User: The target is a DUF6573 family protein from unclassified Nocardioides.

Target sequence: MRQSTITEGGEAAMTDLTDLFGEPIAVYTMTDALADGTLVDAGDLARDLFTWQVLLTAGAWADCVAWSEEDSEHTGAYGQSETGRLWDVLWMTFVAIRRTPRAAGDEQVKVELYRISTTAERALEPEPEKIELKAVVALHDDGTPVLVISLPEED

Starting minibinder sequence: MRSLSKDGLEISARRSEDGSRIEVDVTYRENGRTRKRSYSINVDFAEELERLFDAVEKKDFRGLTGLRSLLTLAEQ

This is the structural model for those sequences.
């Protein structure tokens, strides 16, 4: 997901905007999103599969990666971990990218995976549930390409 | 084609007689019970399966669900 740039001010006629106007353009950057947790760096685990930095949105992280002891108790899935869940996301993203034909104009790759939902009913063998994510190529603030994994409705 | 046993997980894969499929058997333990699942997947997924085997051998692979995701999507 690419961050939006919000521009305010500057529609008035000015002879020297720097000296007279002084109002900065408000810019929300990828660095800002990483700093405030809106994006989460997949970290070194992604380097096993990708040469680019890989980021997840907070929503994708919360749904598919995050896992607490309370989640284990609630669902009965005691073998889950954030590392294993993150690997599953990265792995299935890798598979999806390799296997998705791209038509002209396609900028997103649909990713399907199964994960045990944190809201799953407690069971002796909790059933994994399918979820769709998307993977999009974006540019970091320095122009470096990154891969962003998000929920389908996030734009 | 390949078999692997690690940390209570057993995976074996072989080509079908006509070569068009890969037959994958997975055995794992859960809550003290041995469980088995079998898949017949499209041979076009051979490279992805090989990488999965490599990942299981080289890293602390903890998720049965990632294996299940690949195999379910490859089965047709």
């Amino acid at each position: 997901m690419r961050q939006s740039t919000i521009t305010e001010g500057g529609e008035a006629a000015m002879t020297d905007l720097t000296d007279l106007f002084g109002e900065p353009i408000a810019v929300y950057t990828m660095t800002d999103a990483l700093a405030d947790g809106t994006l989460v760096d997949a970290g070194d685990l992604a380097r096993d599969l990708f040469t680019w930095q890989v980021l997840l949105t907070a929503g994708a992280w919360a749904d598919c990666v995050a896992w607490s002891e309370e989640d284990s108790e609630h669902t009965g899935a005691y073998g889950q971990s954030e590392t294993g869940r993150l690997w599953d996301v990265l792995w299935m993203t890798f598979v999806a990218i390799r296997r998705t034909p791209r038509a002209a104009g396609d900028e997103q790759v649909k990713v399907e995976l199964y994960r045990i939902s944190t809201t799953a009913e407690r069971a002796l063998e909790p059933e994994p549930e399918k979820i769709e994510l998307k993977a999009v190529v974006a540019l970091h603030d320095d122009g470096t390409p990154v891969l962003v994994i998000s929920l389908p409705e996030e734009d | 084609m390949r078999s692997l046993s690690k940390d209570g997980l057993e995976i074996s894969a072989r080509r079908s007689e006509d070569g068009s499929r890969i037959e994958v058997d997975v055995t794992y333990r859960e809550n003290g019970r041995t469980r088995k699942r079998s898949y017949s997947i499209n041979v076009d997924f051979a490279e992805e399966l090989e990488r999965l085997f490599d990942a299981v051998e080289k890293k602390d692979f903890r998720g049965l669900t990632g294996l299940r995701s690949l195999l379910t999507l490859a089965e047709q």

All structures and effects discussed here are computational predictions, with no experiment to confirm them.

What happens on changing binder Arg51 to Met?

Reply: Arg51, in the binder's first helix, rests against target Trp91 and Phe94, close to the like charge of target Arg98. The change is predicted to boost binding greatly. Methionine keeps the aromatic contacts, so the likely benefit is a flexible, nonpolar side chain that fills this spot without repelling Arg98. This variant becomes the parent sequence.

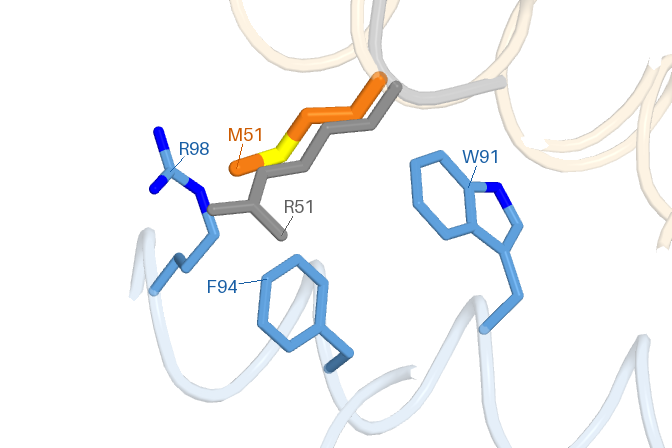
Binder Arg51 to Met, with the old side chain in gray, the new one in orange, and target Trp91, Phe94 and Arg98 in blue. Each close-up shows one of several predicted models, with close polar atoms joined by dashes; only those that persist from model to model count as bonds in the text.

User: What about Leu52 to Phe together with Leu70 to Phe?

Reply: Leu52, in the first helix, touches target Trp87 and Trp91, while Leu70, in the second, touches target Val95. The pair is predicted to improve binding. Both rings meet Trp91, and Phe70 retains Val95. Binder Val56 now reaches Trp87 and binder Phe61 reaches target Leu45, although binder Thr65 loses its hydrogen bond to target Asp88. The larger rings probably fill this hydrophobic patch better, but neither can be credited alone. Both join Met51 in the parent sequence.

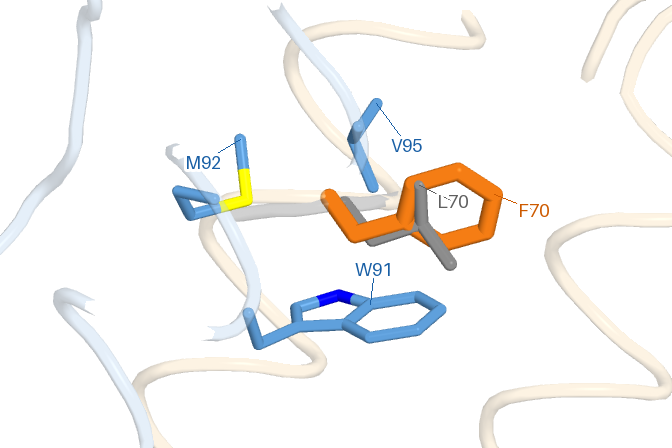
Binder Leu70 to Phe, beside target Trp91, Met92 and Val95.

User: How does Phe45 to Trp fare?

Reply: Phe45 lies in a binder loop against target Arg99. Tryptophan there is predicted to impair binding. It keeps Arg99 and adds target Val95, but binder Val56 parts from target Trp87. The bulkier ring may disturb how the neighboring helix sits. The parent sequence keeps Phe45.

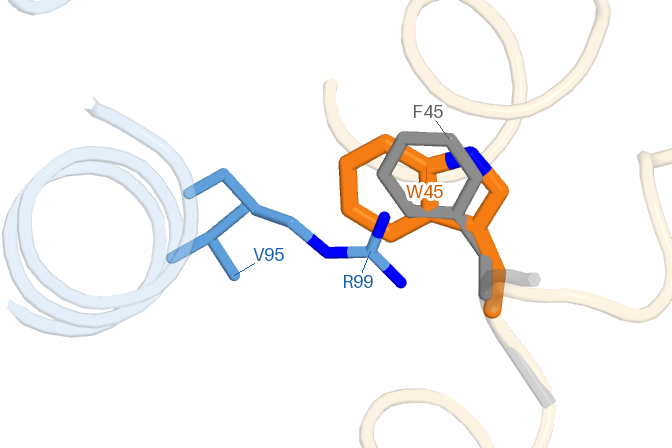
Binder Phe45 to Trp, with target Val95 and Arg99.

User: And Lys59 to Leu with Thr65 to Val?

Reply: Lys59, in the loop between the binder's helices, forms a salt bridge with target Asp48. Thr65, in the second helix, touches target Pro128. This variant is predicted to diminish binding and is set aside. Leu59 exchanges the bridge for contact with target Trp87, while Val65 adds target Tyr114 and Ile116. The new nonpolar contacts apparently fail to make up for what is lost, though either change could be responsible.

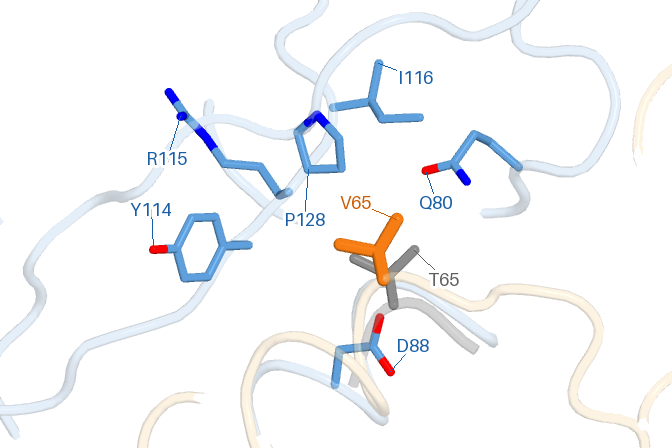
Binder Thr65 to Val, with target residues including Tyr114, Ile116 and Pro128.

User: What if Phe45 to Trp is paired with Gly63 to Asn?

Reply: Phe45 leans on target Arg99, and Gly63, in the loop between the helices, only grazes target Asp88. Together the changes are predicted to impair binding, so neither is kept. Trp45 again adds target Val95, and Asn63 meets target Trp87, which binder Val56 leaves. The asparagine evidently does not offset the cost of the tryptophan.

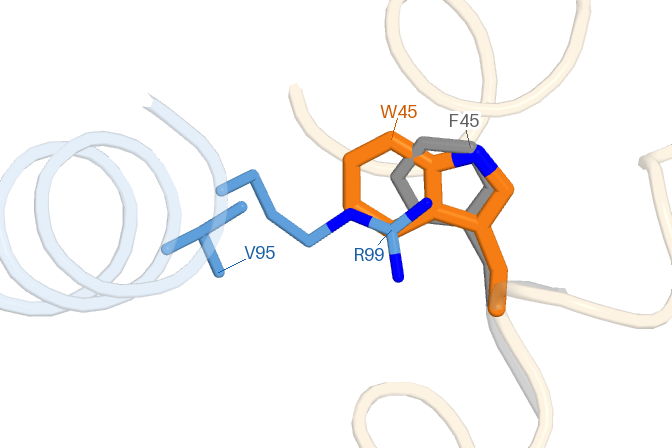
Binder Phe45 to Trp in the paired variant, near target Val95 and Arg99.

User: What does Arg68 to Asn do?

Reply: From the second helix, Arg68 makes a salt bridge to target Glu127 and touches target Pro128. Replacing it is predicted to diminish binding. Asn68 contacts target Tyr114 and Pro128, but the binder shifts, and its Ser69 loses a hydrogen bond to the Tyr114 backbone. The long, charged arginine probably helps position this helix, and it stays.

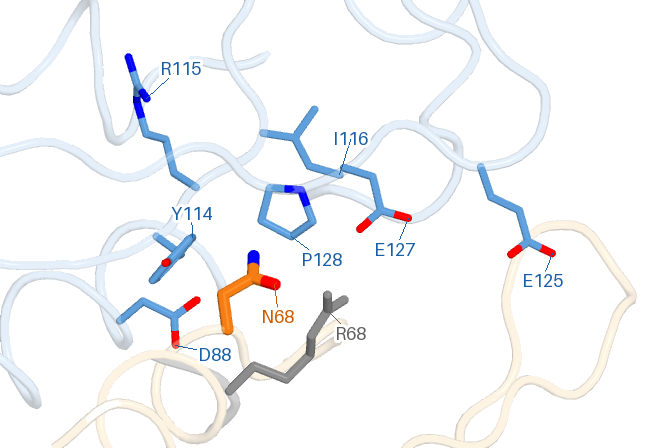
Binder Arg68 to Asn, with target residues including Tyr114, Glu127 and Pro128.

User: What about Lys59 to Leu alone?

Reply: Lys59 pairs with target Asp48, and this single change is predicted to impair binding. Leucine settles against target Trp87, while binder Val56 and Phe61 lose touch with target Trp87 and Leu45, respectively. Both the missing salt bridge and the rearranged packing may contribute. The parent sequence is unchanged.

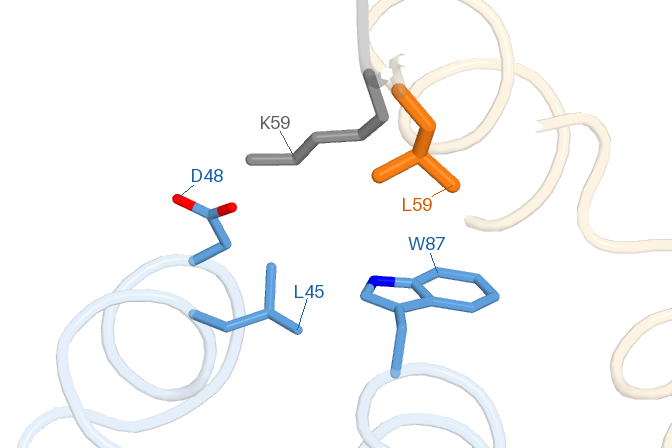
Binder Lys59 to Leu, near target Leu45, Asp48 and Trp87.

User: How about Lys58 to Arg with Thr65 to Val?

Reply: Loop residue Lys58 has no lasting contact with the target, and Thr65 touches target Pro128. The combination is predicted to diminish binding and is dropped. Arg58 remains unengaged, while Val65 adds target Tyr114 and Arg115, and binder Arg68 comes off Pro128. Valine may suit this site less than the polar threonine, but neither variant containing it isolates its effect.

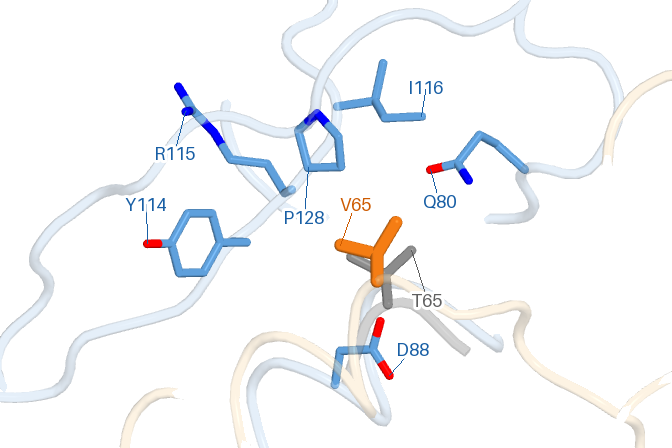
Binder Thr65 to Val, with target residues including Tyr114, Arg115 and Pro128.

User: And Arg33 to Lys with Lys59 to Arg?

Reply: Arg33, on the binder's fourth strand, lies against target Leu124, and Lys59 bridges to target Asp48. These changes are predicted to impair binding, despite preserving charge. Lys33 makes no stable target contact, whereas Arg59 keeps the bridge. Side chain length and shape seem to matter at one or both sites. Neither change carries forward.

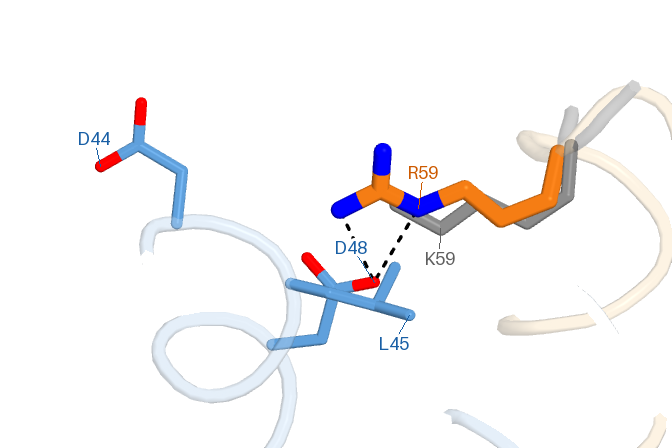
Binder Lys59 to Arg, beside target Asp44, Leu45 and Asp48.

User: What comes of Glu48 to His with Ser69 to Phe?

Reply: Glu48, in the first helix, forms salt bridges with target Arg98 and Arg99. Ser69, in the second, touches target Met92 and Leu113 and hydrogen bonds to the backbone of target Tyr114. This variant is predicted to diminish binding sharply and is discarded. His48 lies against target Trp91, Phe94, Val95 and Arg98, and Phe69 against the serine's former neighbors, but the bridges and hydrogen bond are gone. Those polar interactions are probably worth more than the added packing.

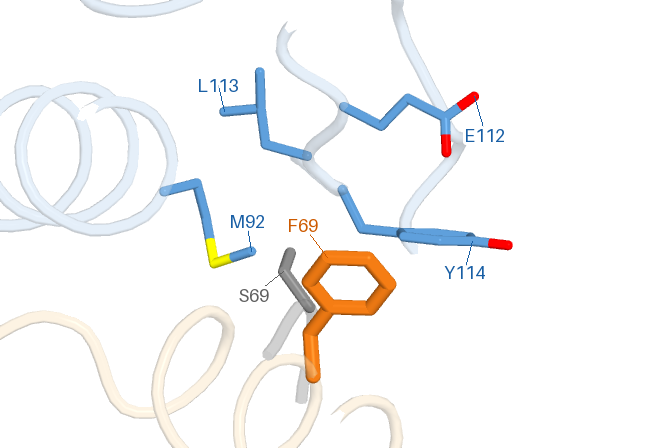
Binder Ser69 to Phe, with target Met92, Glu112, Leu113 and Tyr114.

User: What about binder Asp44 to Glu with Phe45 to Val?

Reply: Both loop residues engage target Arg99, Asp44 through a backbone hydrogen bond and Phe45 through packing. The pair is predicted to impair binding severely. Glu44 gains a salt bridge to Arg99, but Val45 hardly reaches it, the binder moves, and its Phe70 leaves target Trp91. Losing the ring may remove a support, though the longer acid could also contribute. The parent sequence stands.

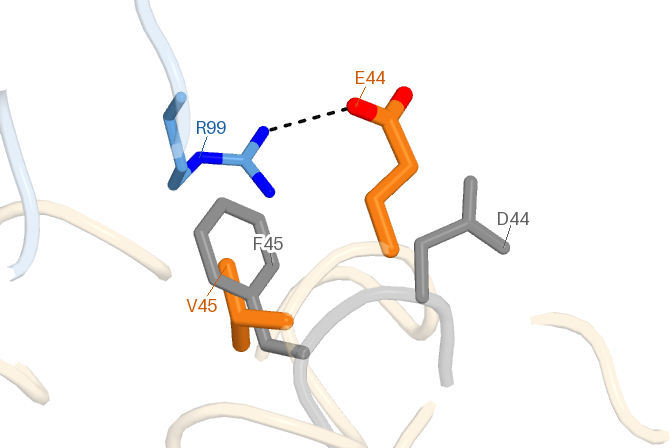
Binder Asp44 to Glu and Phe45 to Val, beside target Arg99.

User: What does Gly63 to Asn do by itself?

Reply: Gly63 only brushes target Asp88. The change is predicted to diminish binding, even though Asn63 hydrogen bonds to Asp88 and touches target Trp87. Binder Val56 loses Trp87, but the contacts offer no clear explanation. The loop may need the backbone freedom of glycine, which is retained.

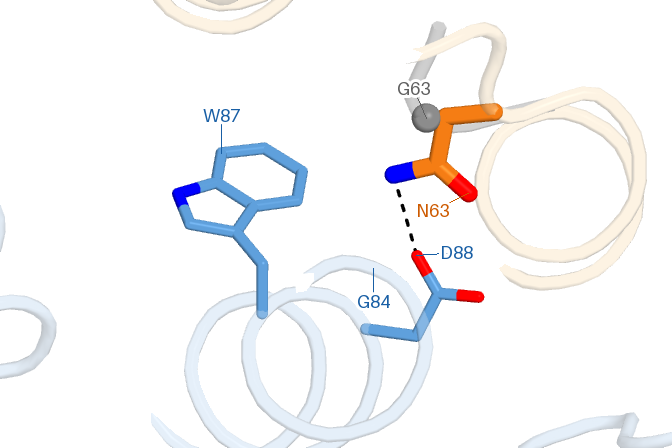
Binder Gly63 to Asn, near target Gly84, Trp87 and Asp88.

User: And Ser69 to Tyr with Thr72 to Val?

Reply: Ser69 sits against target Met92 and Leu113 and bonds to the backbone of target Tyr114, a residue that Thr72 touches from the next helical turn. This variant is predicted to impair binding greatly and is not adopted. Tyr69 contacts target Tyr114 and Pro128 without the hydrogen bond, Val72 disengages, and binder Arg68 loses its bridge to target Glu127. Along with the Phe69 variant, this suggests a site suited to a small polar residue, although both include another change.

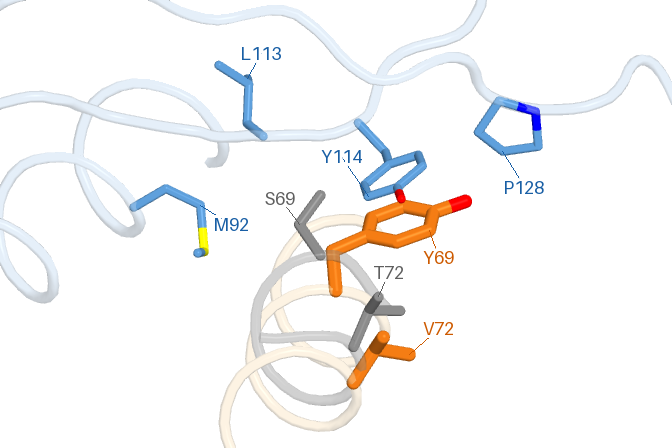
Binder Ser69 to Tyr and Thr72 to Val, with target Met92, Leu113, Tyr114 and Pro128.

User: How does Lys59 to Arg fare alone?

Reply: Lys59 has target Asp48 as its salt bridge partner. Arginine is predicted to diminish binding. It preserves the bridge and adds target Leu45, while binder Val56 slips off target Trp87. Positive charge is thus apparently insufficient, and the slimmer lysine may fit the surrounding packing better. It remains in the parent sequence.

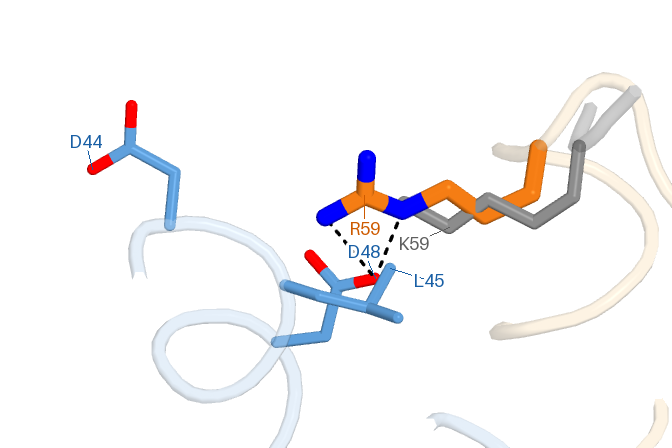
Binder Lys59 to Arg as a single change, near target Asp44, Leu45 and Asp48.

User: What about Phe45 to Trp with Glu48 to Gln?

Reply: Phe45 touches target Arg99, and Glu48 bridges to target Arg98 and Arg99. The pair is predicted to diminish binding greatly, so it is left out. Trp45 adds target Val95 as before, but neutral Gln48 only skims the arginines. Because the drop exceeds that for Trp45 alone, the negative charge at position 48 probably matters.

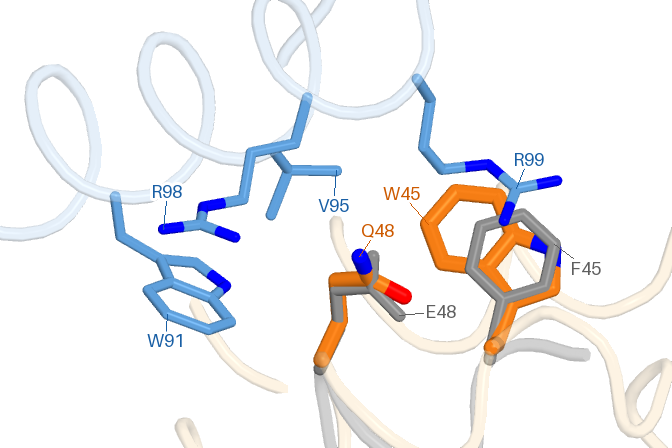
Binder Glu48 to Gln and Phe45 to Trp, with target Trp91, Val95, Arg98 and Arg99.

User: What happens with Phe61 to Tyr?

Reply: Phe61, in the loop between the helices, nestles among target Leu45, Thr83, Gly84 and Trp87. Tyrosine is predicted to impair binding. It holds no consistent target contact, suggesting that this niche lacks room or a hydrogen bonding partner for the added hydroxyl. Phe61 stays.

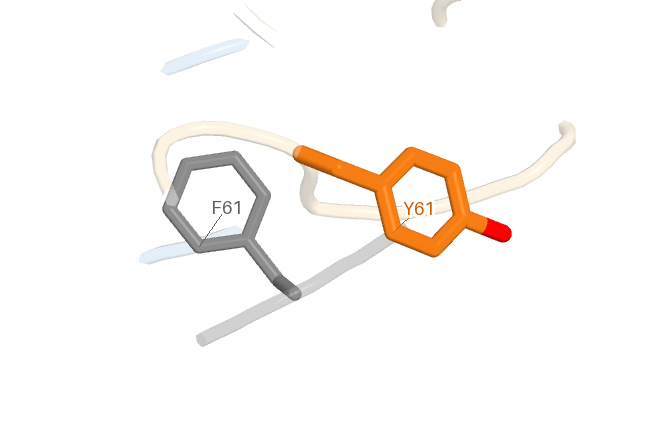
Binder Phe61 to Tyr, with the old binder overlaid on the new pose and no target residue near enough to draw.

User: And Leu73 to Ile?

Reply: Leu73, in the second helix, touches target Met92. The change is predicted to diminish binding and is not kept. Ile73 still meets Met92, but binder Phe61 loses target Leu45 and Thr83, and binder Val56 loses target Trp87. Branching nearer the backbone may alter how the helix sits, though the local contacts do not explain the result.

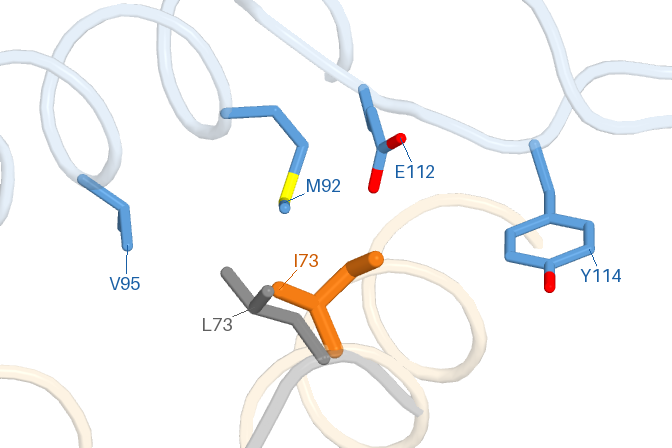
Binder Leu73 to Ile, with target Met92, Val95, Glu112 and Tyr114.

User: What about Gly66 to Asn?

Reply: Gly66, in the second helix, hydrogen bonds through its backbone to target Asp88. Asparagine is predicted to impair binding. It touches Asp88 without that bond, and binder Thr65 leaves target Pro128. Its side chain probably blocks the close approach that glycine allows, and the parent sequence keeps Gly66.

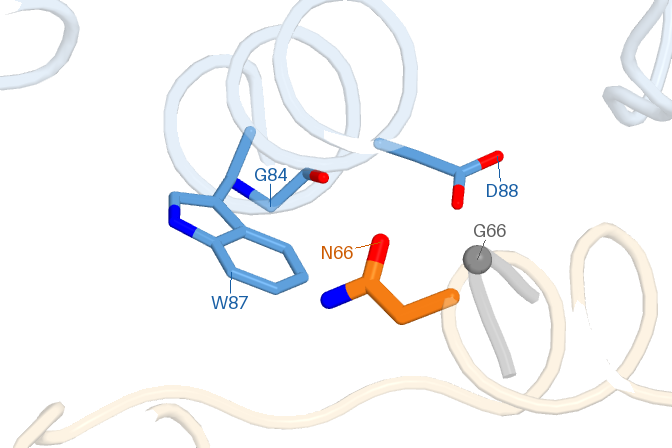
Binder Gly66 to Asn, beside target Gly84, Trp87 and Asp88.

User: Which design is best overall?

Reply: It is the variant combining Arg51 to Met, Leu52 to Phe and Leu70 to Phe. Together these are predicted to improve binding greatly over the start, and the interface is modelled with confidence.

Final sequence: MRSLSKDGLEISARRSEDGSRIEVDVTYRENGRTRKRSYSINVDFAEELEMFFDAVEKKDFRGLTGLRSFLTLAEQ

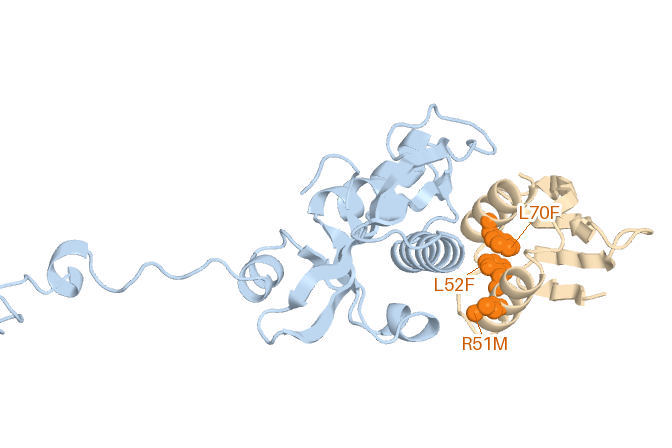
The whole final complex, with the target in pale blue, the binder in pale orange and the side chains that differ from the start as orange spheres.

User: What does this target want from a binder?

Reply: The predictions favor nonpolar side chains over the target helix bearing Trp87, Trp91, Phe94 and Val95. The binder supplies Met51, the Phe52 and Phe70 pair, Val56 and Phe61, with Phe45 against target Arg99 and Leu73 against target Met92. Most variants with weaker predicted binding lose the contact between binder Val56 and target Trp87, though that need not be the cause.

Around this core, they favor complementary charges: binder Glu48 facing target Arg98 and Arg99, binder Lys59 facing target Asp48, and binder Arg68 facing target Glu127. Small residues appear to suit the close approaches, with binder Gly63 and Gly66 near target Asp88 and binder Ser69 at the backbone of target Tyr114.

In the binder, the predictions argue against arginine at 51, tryptophan at 45, tyrosine at 61 and, less certainly, a neutral residue at 48 or an aromatic ring at 69. Even conservative changes at 59 and 73 are disfavored, and added contacts seldom appear to repay the loss of a salt bridge or backbone hydrogen bond.